Engineer: The target is an IrrE N-terminal-like domain-containing protein from Lactobacillaceae: MNDLINDLLNYAFDHGINFMLTRELKSKTPSLADHEQNMIIINMNWYRQAELPRVISHEIGHMRNKDEGVLYFASPTSHIKIEVAADVRGLEILLPMYYNRYYECPDMDNIDFNTVVEQLAIPERLWKYVIEVTRNYLGE

The starting design is a 66-residue minibinder: SDKSEKELLFIFKIILKRILKDYKSKYGSKDVSEDSIVEYAIKWVKEYNFGFSDELTEKVLKELLN

Computed backbone of the complex, before any changes:
Amino acid sequence: MNDLINDLLNYAFDHGINFMLTRELKSKTPSLADHEQNMIIINMNWYRQAELPRVISHEIGHMRNKDEGVLYFASPTSHIKIEVAADVRGLEILLPMYYNRYYECPDMDNIDFNTVVEQLAIPERLWKYVIEVTRNYLGE
Amino acid sequence: SDKSEKELLFIFKIILKRILKDYKSKYGSKDVSEDSIVEYAIKWVKEYNFGFSDELTEKVLKELLN
Repeated sequence: MNDLINDLLNYAFDHGINFMLTRELKSKTPSLADHEQNMIIINMNWYRQAELPRVISHEIGHMRNKDEGVLYFASPTSHIKIEVAADVRGLEILLPMYYNRYYECPDMDNIDFNTVVEQLAIPERLWKYVIEVTRNYLGE
Repeated sequence: SDKSEKELLFIFKIILKRILKDYKSKYGSKDVSEDSIVEYAIKWVKEYNFGFSDELTEKVLKELLN
């Protein structure tokens, strides 16, 4: 089992976030956060398995931001902001876990960001946030 | 299996509730026709690649509207 997935589920548990890991969804059906159930629903059948830590962190991000998590087509401008905020909050949760497992003394000079984004399968649109979140985490 | 079907229906209801919230956010509290809401939900069910029939989508959505 992926150690980062376990870290994220422990984080969800510690923050009172319920989770359902399901294999009943089709491979391209996105995961989601549901505030009524206080639950994230994770598609474990997701076609890009390397993305799963980021996908989980994104749904946790919605729960931590207490946003309603709206559908992509409803309002492109405002929903882009909500989704980016969930992505950023997810990275703020995920990246410390990643550095804690794979680096002894991380700093901005010794982190190989190409490896980070490749191993976590982070899309290019988020690469600037990986750097920014990392800098903030390290206090540099 | 029966467990798989129940789990999938549970998730489907959550998806439809989100679609309803999105519809209300986009169109406000205005009373638009139930057919308009159903059409909107059917579109998004296809975008999410759930594979549920239009008939089941309409049935579950009408239950949620009550």

What is the site like?

Analyst: The target's strands present hydrophobic Met20, Leu32, Met39 and Ile41, bordered by acidic Glu24, Asp34 and Glu36 and by loops carrying Lys26, Leu71 and Phe73. The binder's first helix lies across the strands, while its second helix and the following loop meet the target's loops. All structures and binding effects here are computed predictions, not measurements.

Engineer: True or false: Ser4→Glu + Phe10→Met + Gly51→Val would boost the binder's affinity.

Analyst: False; predicted affinity falls sharply. In the starting binder, Ser4 hydrogen-bonds to target Glu24, Phe10 rests on target Met20, and Gly51 grazes target Lys26. The variant cannot be placed reliably, so repulsion between the glutamates is only a possibility.

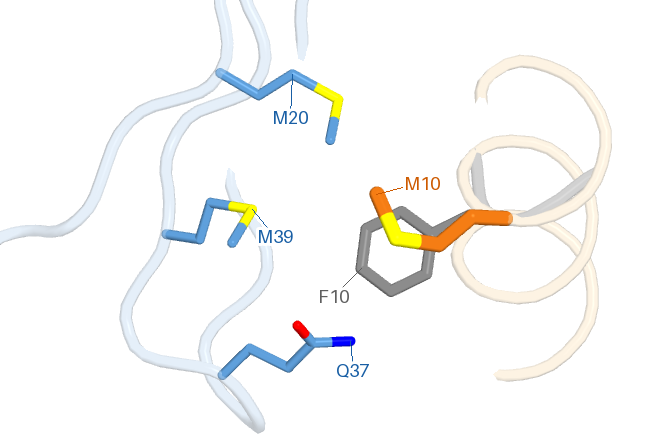
Phe10→Met near target Met20 and Met39, with the old side chain gray, the new one orange and target residues blue. Each close-up shows one of several predicted models, with close polar atoms joined by dashes; only those that persist from model to model count as bonds in the text.

Engineer: Does Asp22→Pro + Trp44→Tyr + Glu47→His make a weaker binder?

Analyst: Yes, much weaker in the prediction. Binder position 22 loses its packing against target Leu71, and Tyr44 fails to replace tryptophan against target Tyr72 and Phe73. Position 47 has no stable contact either way. Proline may also distort the first helix.

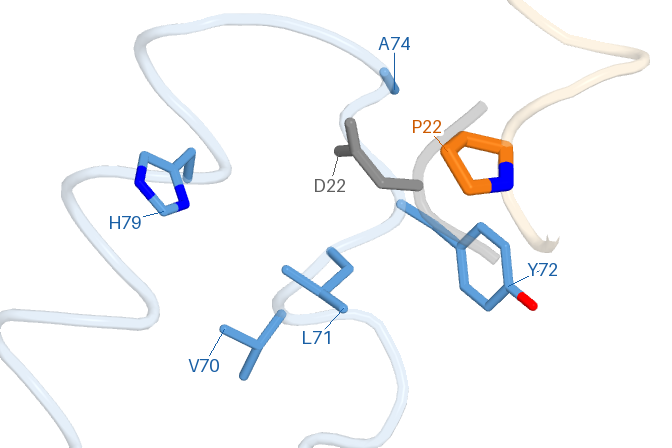
Asp22→Pro beside target Val70, Leu71 and Tyr72.

Engineer: What is the effect of Phe10→Ile + Asp22→Phe + Tyr40→Ala?

Analyst: Negative, and strongly so as modelled. The residues touching target Met20 and Leu71 both change, as does binder Tyr40, which has no lasting target contact. No dependable arrangement emerges to explain the loss.

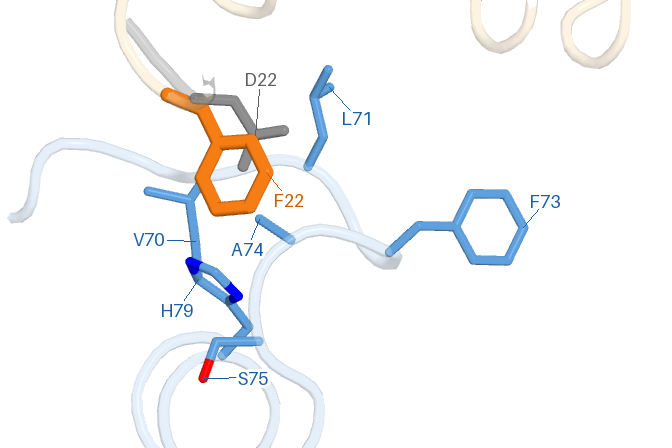
Asp22→Phe, overlaid on the earlier design's pose, near target Leu71 and Phe73.

Engineer: With Ile14→Val + Arg18→Leu + Tyr40→Phe + Tyr48→Asn, is the binder stronger or weaker?

Analyst: Much weaker, by prediction. Binder Val14 keeps target Asp34 and Ile41 as partners, and position 40 stays out of contact. Leu18 trades a hydrogen bond to target Gly69's backbone for packing against target Leu32. Asn48 loses both the backbone hydrogen bond to target Thr29 and the contact with target Pro30, perhaps loosening the second helix's hold.

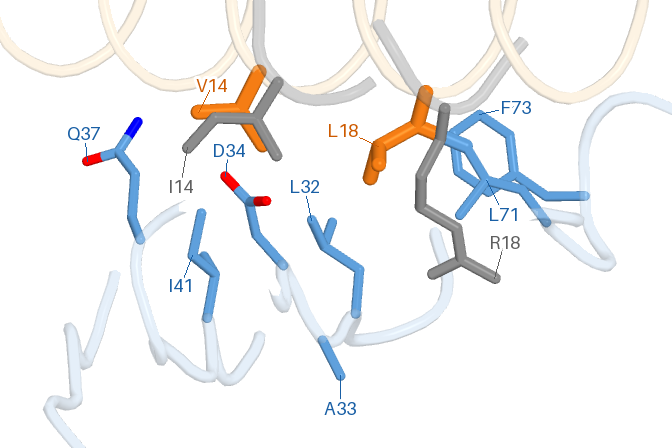
Arg18→Leu and Ile14→Val with target Leu32, Asp34, Ile41 and Leu71.

Engineer: Suppose Phe10→Leu + Ile11→Lys + Ile14→Met is introduced. What happens?

Analyst: Binding is expected to weaken greatly, and the binder's placement becomes uncertain. The original trio covers target Met20, Thr22, Asp34 and Ile41. Burying a charged lysine on this largely hydrophobic surface is plausibly costly.

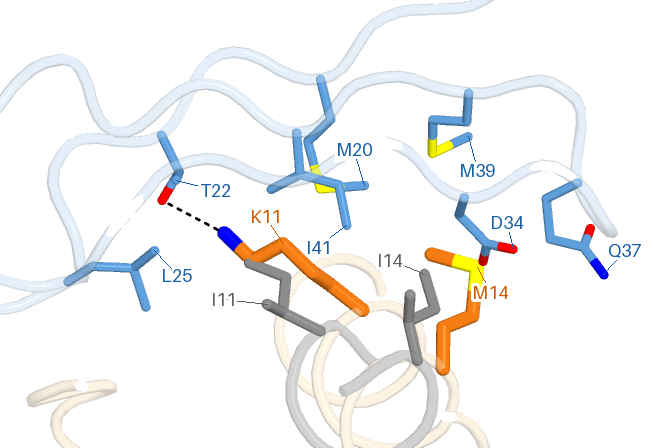
Ile11→Lys and Ile14→Met with target Met20, Thr22 and Ile41.

Engineer: Is Leu8→Met + Arg18→Ile + Tyr48→Gln a gain or a loss?

Analyst: A large predicted loss. Beforehand, binder Leu8 touches target Glu24, Arg18 meets target Gly69 and Leu71, and Tyr48 meets target Thr29 and Pro30. With no trustworthy complex afterward, the cause remains open.

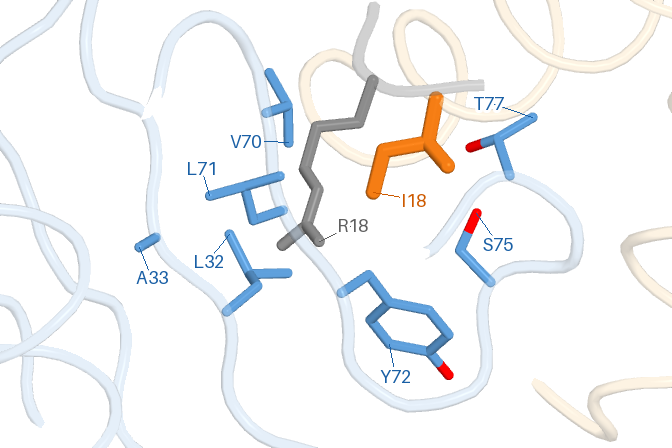
Arg18→Ile near target Leu32, Ala33 and Leu71.

Engineer: True or false: Ile11→Lys + Arg18→Asn + Asp22→Ala + Phe50→Lys would raise affinity.

Analyst: False; computed affinity drops steeply, with no clear binding mode. Lysines replace the hydrophobic residues covering target Met20, Ile41 and Leu25, a likely mismatch, though two partners of target Leu71 change too.

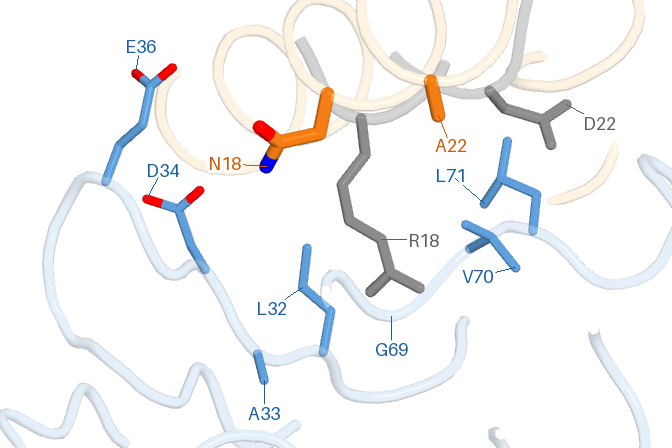
Arg18→Asn and Asp22→Ala, overlaid on the earlier design's pose, near target Gly69 and Leu71.

Engineer: Does Phe10→Glu + Lys26→Asp + Glu47→Asn + Tyr48→Trp weaken binding?

Analyst: Yes, predicted binding is far weaker, and the new contacts are unresolved. Binder Lys26 and Glu47 have little contact to lose. Likelier liabilities are a charge facing target Met20 and a bulkier ring at target Pro30.

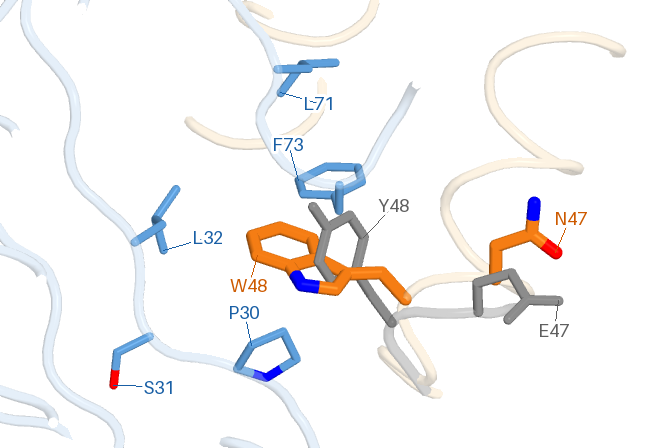
Tyr48→Trp and Glu47→Asn with target Pro30, Leu32 and Phe73.

Engineer: What does Ile14→Phe + Ile15→Leu + Asn49→Asp do to binding?

Analyst: Positive, as modelled, so this variant replaces the start as the running best. Binder Phe14 retains target Asp34 and Ile41, adds target Leu32, Ala33, Gln37 and Met39, and makes a backbone hydrogen bond with that glutamine. Leu15 stays on target Leu32. In the binder's loop, Asp49 exchanges a backbone hydrogen bond to target Thr29 for a salt bridge with target Lys26. Broader packing and charge pairing may both help.

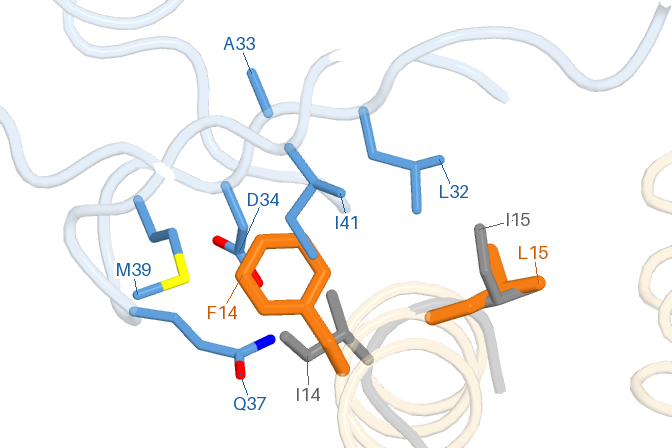
Ile14→Phe and Ile15→Leu with target Leu32, Gln37, Met39 and Ile41.

Engineer: If Phe12→Ala + Lys21→Arg + Lys26→Glu is added, is the result stronger or weaker?

Analyst: Stronger in the prediction, and it becomes the running best. Binder Lys21 pairs with target Glu36, whereas arginine's broader charged group bridges both target Asp34 and Glu36, a plausible source of the gain. Binder position 12 stays off the interface and position 26 remains marginal. Elsewhere, binder Tyr40 reaches target Phe73, and Phe50 shifts from target Leu25 to Leu32.

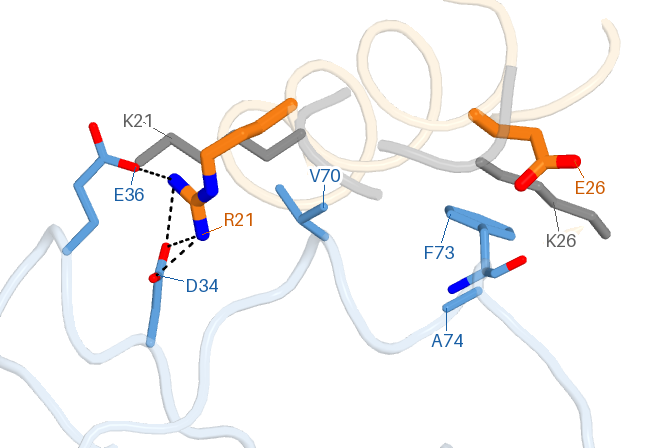
Lys21→Arg and Lys26→Glu with target Asp34, Glu36 and Phe73.

Engineer: Suppose the binder takes Phe10→Leu + Ile11→Lys + Leu15→Tyr. What follows?

Analyst: Modelled binding weakens greatly. Binder Leu10 loses target Met39, and Lys11 loses target Ile41 while bonding to target Thr22 and Glu24. Tyr15 spreads onto target Leu25 and Ile41 and hydrogen-bonds to target Pro30's backbone. The new polar bonds apparently cannot repay the disturbed hydrophobic packing.

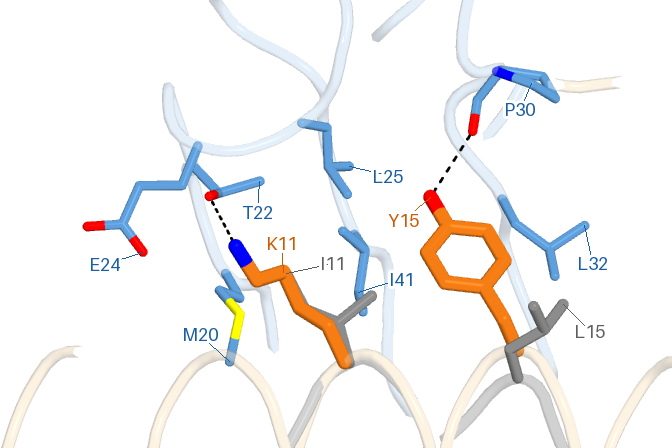
Ile11→Lys and Leu15→Tyr with target Thr22, Glu24, Pro30 and Ile41.

Engineer: Gain or loss for Glu7→Asn + Ile11→Phe + Asp49→Lys?

Analyst: A heavy computed loss. Binder position 7 moves its hydrogen bond from target Thr22 to Glu24, and Phe11 leaves target Met20 and Thr22 for Thr29 and Leu32. Lys49 forfeits the salt bridge with target Lys26, which may now repel it, and binder Tyr48 loses target Thr29 and Pro30.

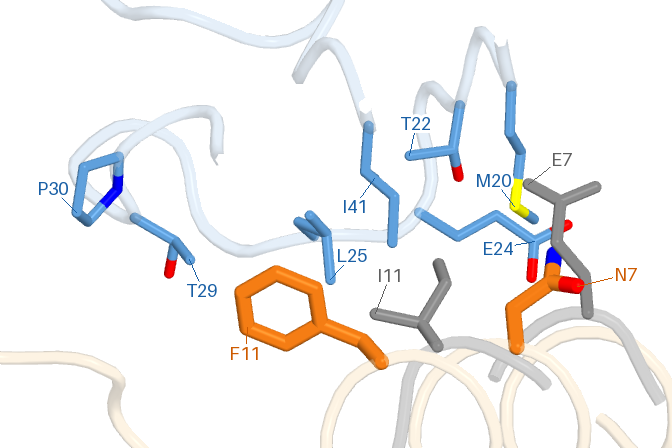
Ile11→Phe and Glu7→Asn with target Met20, Thr22, Glu24 and Thr29.

Engineer: True or false: Phe10→Tyr + Phe14→Tyr + Glu26→Met would increase affinity.

Analyst: False; expected affinity is far lower. Binder Tyr10 gains contacts, including a hydrogen bond to target Asp34, but Tyr14 gives up target Gln37, Met39 and Ile41 while bonding to target Ala33's backbone. Met26 loses a faint touch on target Phe73. The hydroxyls may pull the rings out of their better fit.

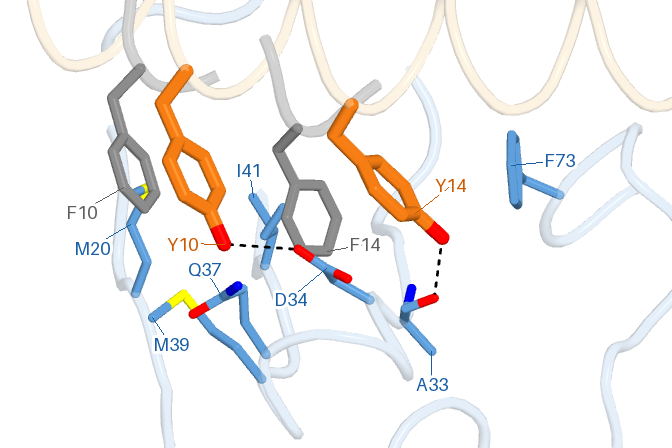
Phe14→Tyr and Phe10→Tyr with target Ala33, Asp34, Met39 and Ile41.

Engineer: Does Lys17→Thr + Arg18→Ile + Asp22→Ala + Glu47→Lys make a weaker binder?

Analyst: No, it is predicted to be stronger and becomes the running best. Binder Ile18 replaces a hydrogen bond to target Ala33's backbone with packing against target Asp34 and Gly69. Thr17 keeps target Gln37, Ala22 leaves target Gly69 and just brushes Val70, and position 47 stays unengaged. The new packing may help, but no mutation is isolated. Arg18→Ile and Asp22→Ala also appear in earlier losing variants, so their company seems to matter.

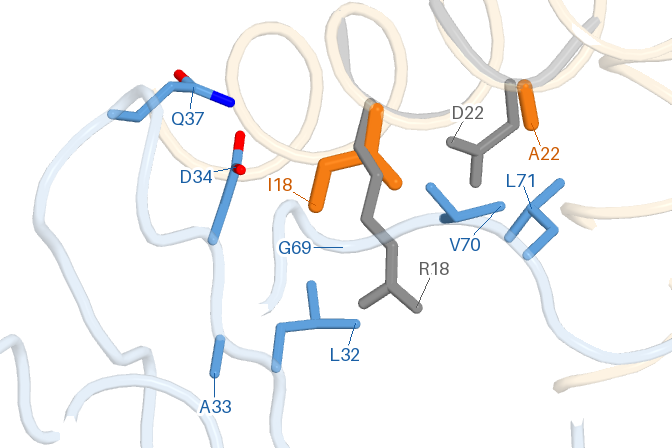
Arg18→Ile and Asp22→Ala with target Asp34, Gly69 and Val70.

Engineer: What is the effect of Ser4→Ala + Glu7→Ile + Lys43→Glu + Trp44→Ile?

Analyst: Neutral, by prediction, so the running best stands. Hydrogen bonds to target Glu24 and Thr22 disappear, as does packing against target Phe73, while binder position 43 remains out of contact. Removing binder Glu7's negative charge from beside target Glu24 may compensate.

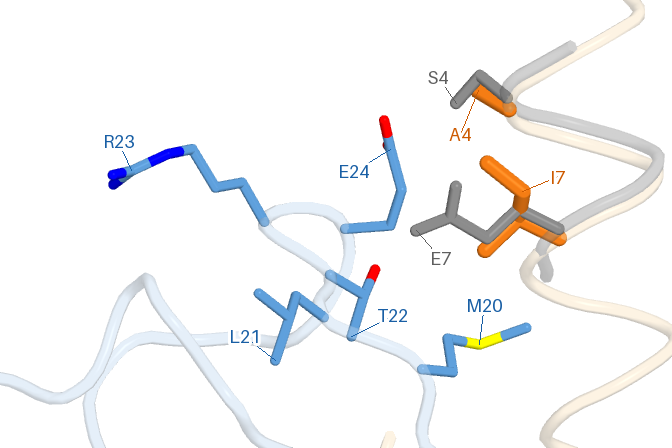
Glu7→Ile and Ser4→Ala with target Thr22 and Glu24.

Engineer: With Phe10→Leu + Phe14→Tyr + Leu15→Asn, stronger or weaker?

Analyst: Far weaker, as computed. Binder Leu10 loses target Met39, and Tyr14 loses target Leu32 and Asp34. Asn15 still touches target Leu32, but a polar amide probably suits it less than leucine does.

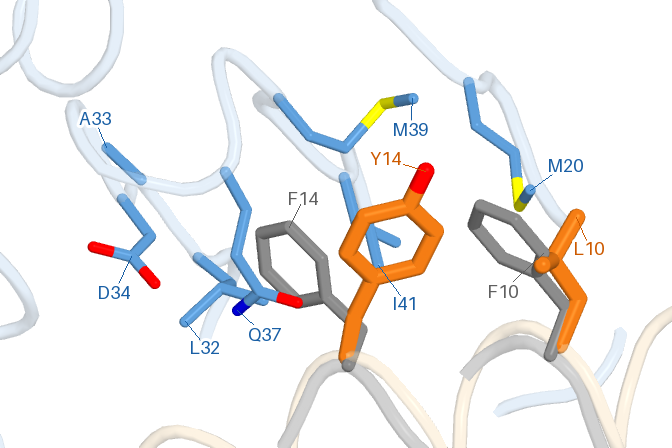
Phe14→Tyr and Phe10→Leu with target Met20, Leu32, Asp34 and Met39.

Engineer: Suppose Glu7→Tyr + Ile11→Thr + Arg21→Val is introduced. What happens?

Analyst: Predicted binding weakens severely, with no reliable placement. Valine cannot reproduce binder Arg21's salt bridge to target Asp34, threonine offers less hydrophobic surface than Ile11, and the glutamate bonded to target Thr22 is gone. Any of these could contribute.

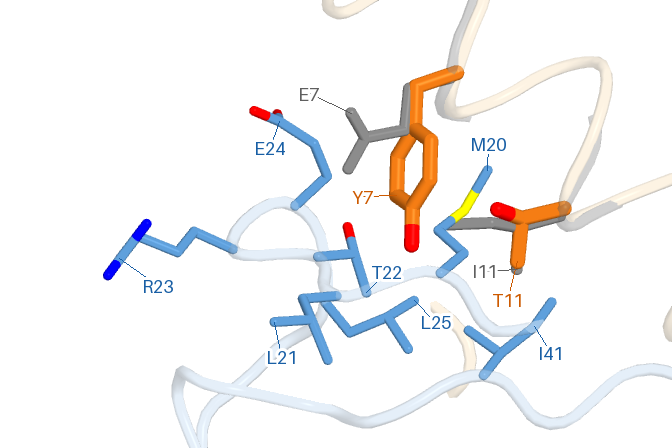
Glu7→Tyr and Ile11→Thr, overlaid on the earlier design's pose, near target Met20, Thr22 and Glu24.

Engineer: Which design is best overall?

Analyst: The one combining Ile14→Phe + Ile15→Leu + Asn49→Asp, then Phe12→Ala + Lys21→Arg + Lys26→Glu, then Lys17→Thr + Arg18→Ile + Asp22→Ala + Glu47→Lys. Its interface is confidently modelled, and it is predicted to bind far better than the start: SDKSEKELLFIAKFLLTIILRAYKSEYGSKDVSEDSIVEYAIKWVKKYDFGFSDELTEKVLKELLN

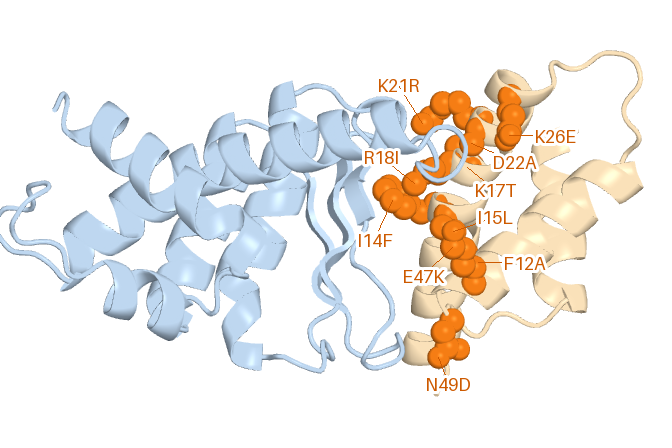
The final complex, with the target pale blue, the binder pale orange and side chains that differ from the start as orange spheres.

Engineer: What does this target want from a binder?

Analyst: The predictions favor a hydrophobic helix face, with binder Phe10, Ile11, Phe14 and Leu15 covering target Met20, Leu32, Met39 and Ile41, and binder Ile18 and Ile19 extending toward target Gly69 and Leu71. Around it they favor complementary charges: binder Arg21 by target Asp34 and Glu36, and binder Asp49 by target Lys26. Binder Tyr48 and Phe50 add aromatic packing around target Thr29 and Pro30.

They disfavor variants with charged or polar residues in that hydrophobic face, even tyrosine at position 14, as well as those with proline in the first helix, lysine at 49 or a replacement for Tyr48. Binder positions 4, 7, 43 and 44 appear more tolerant. Every variant carries several mutations, so each single-position preference remains an inference.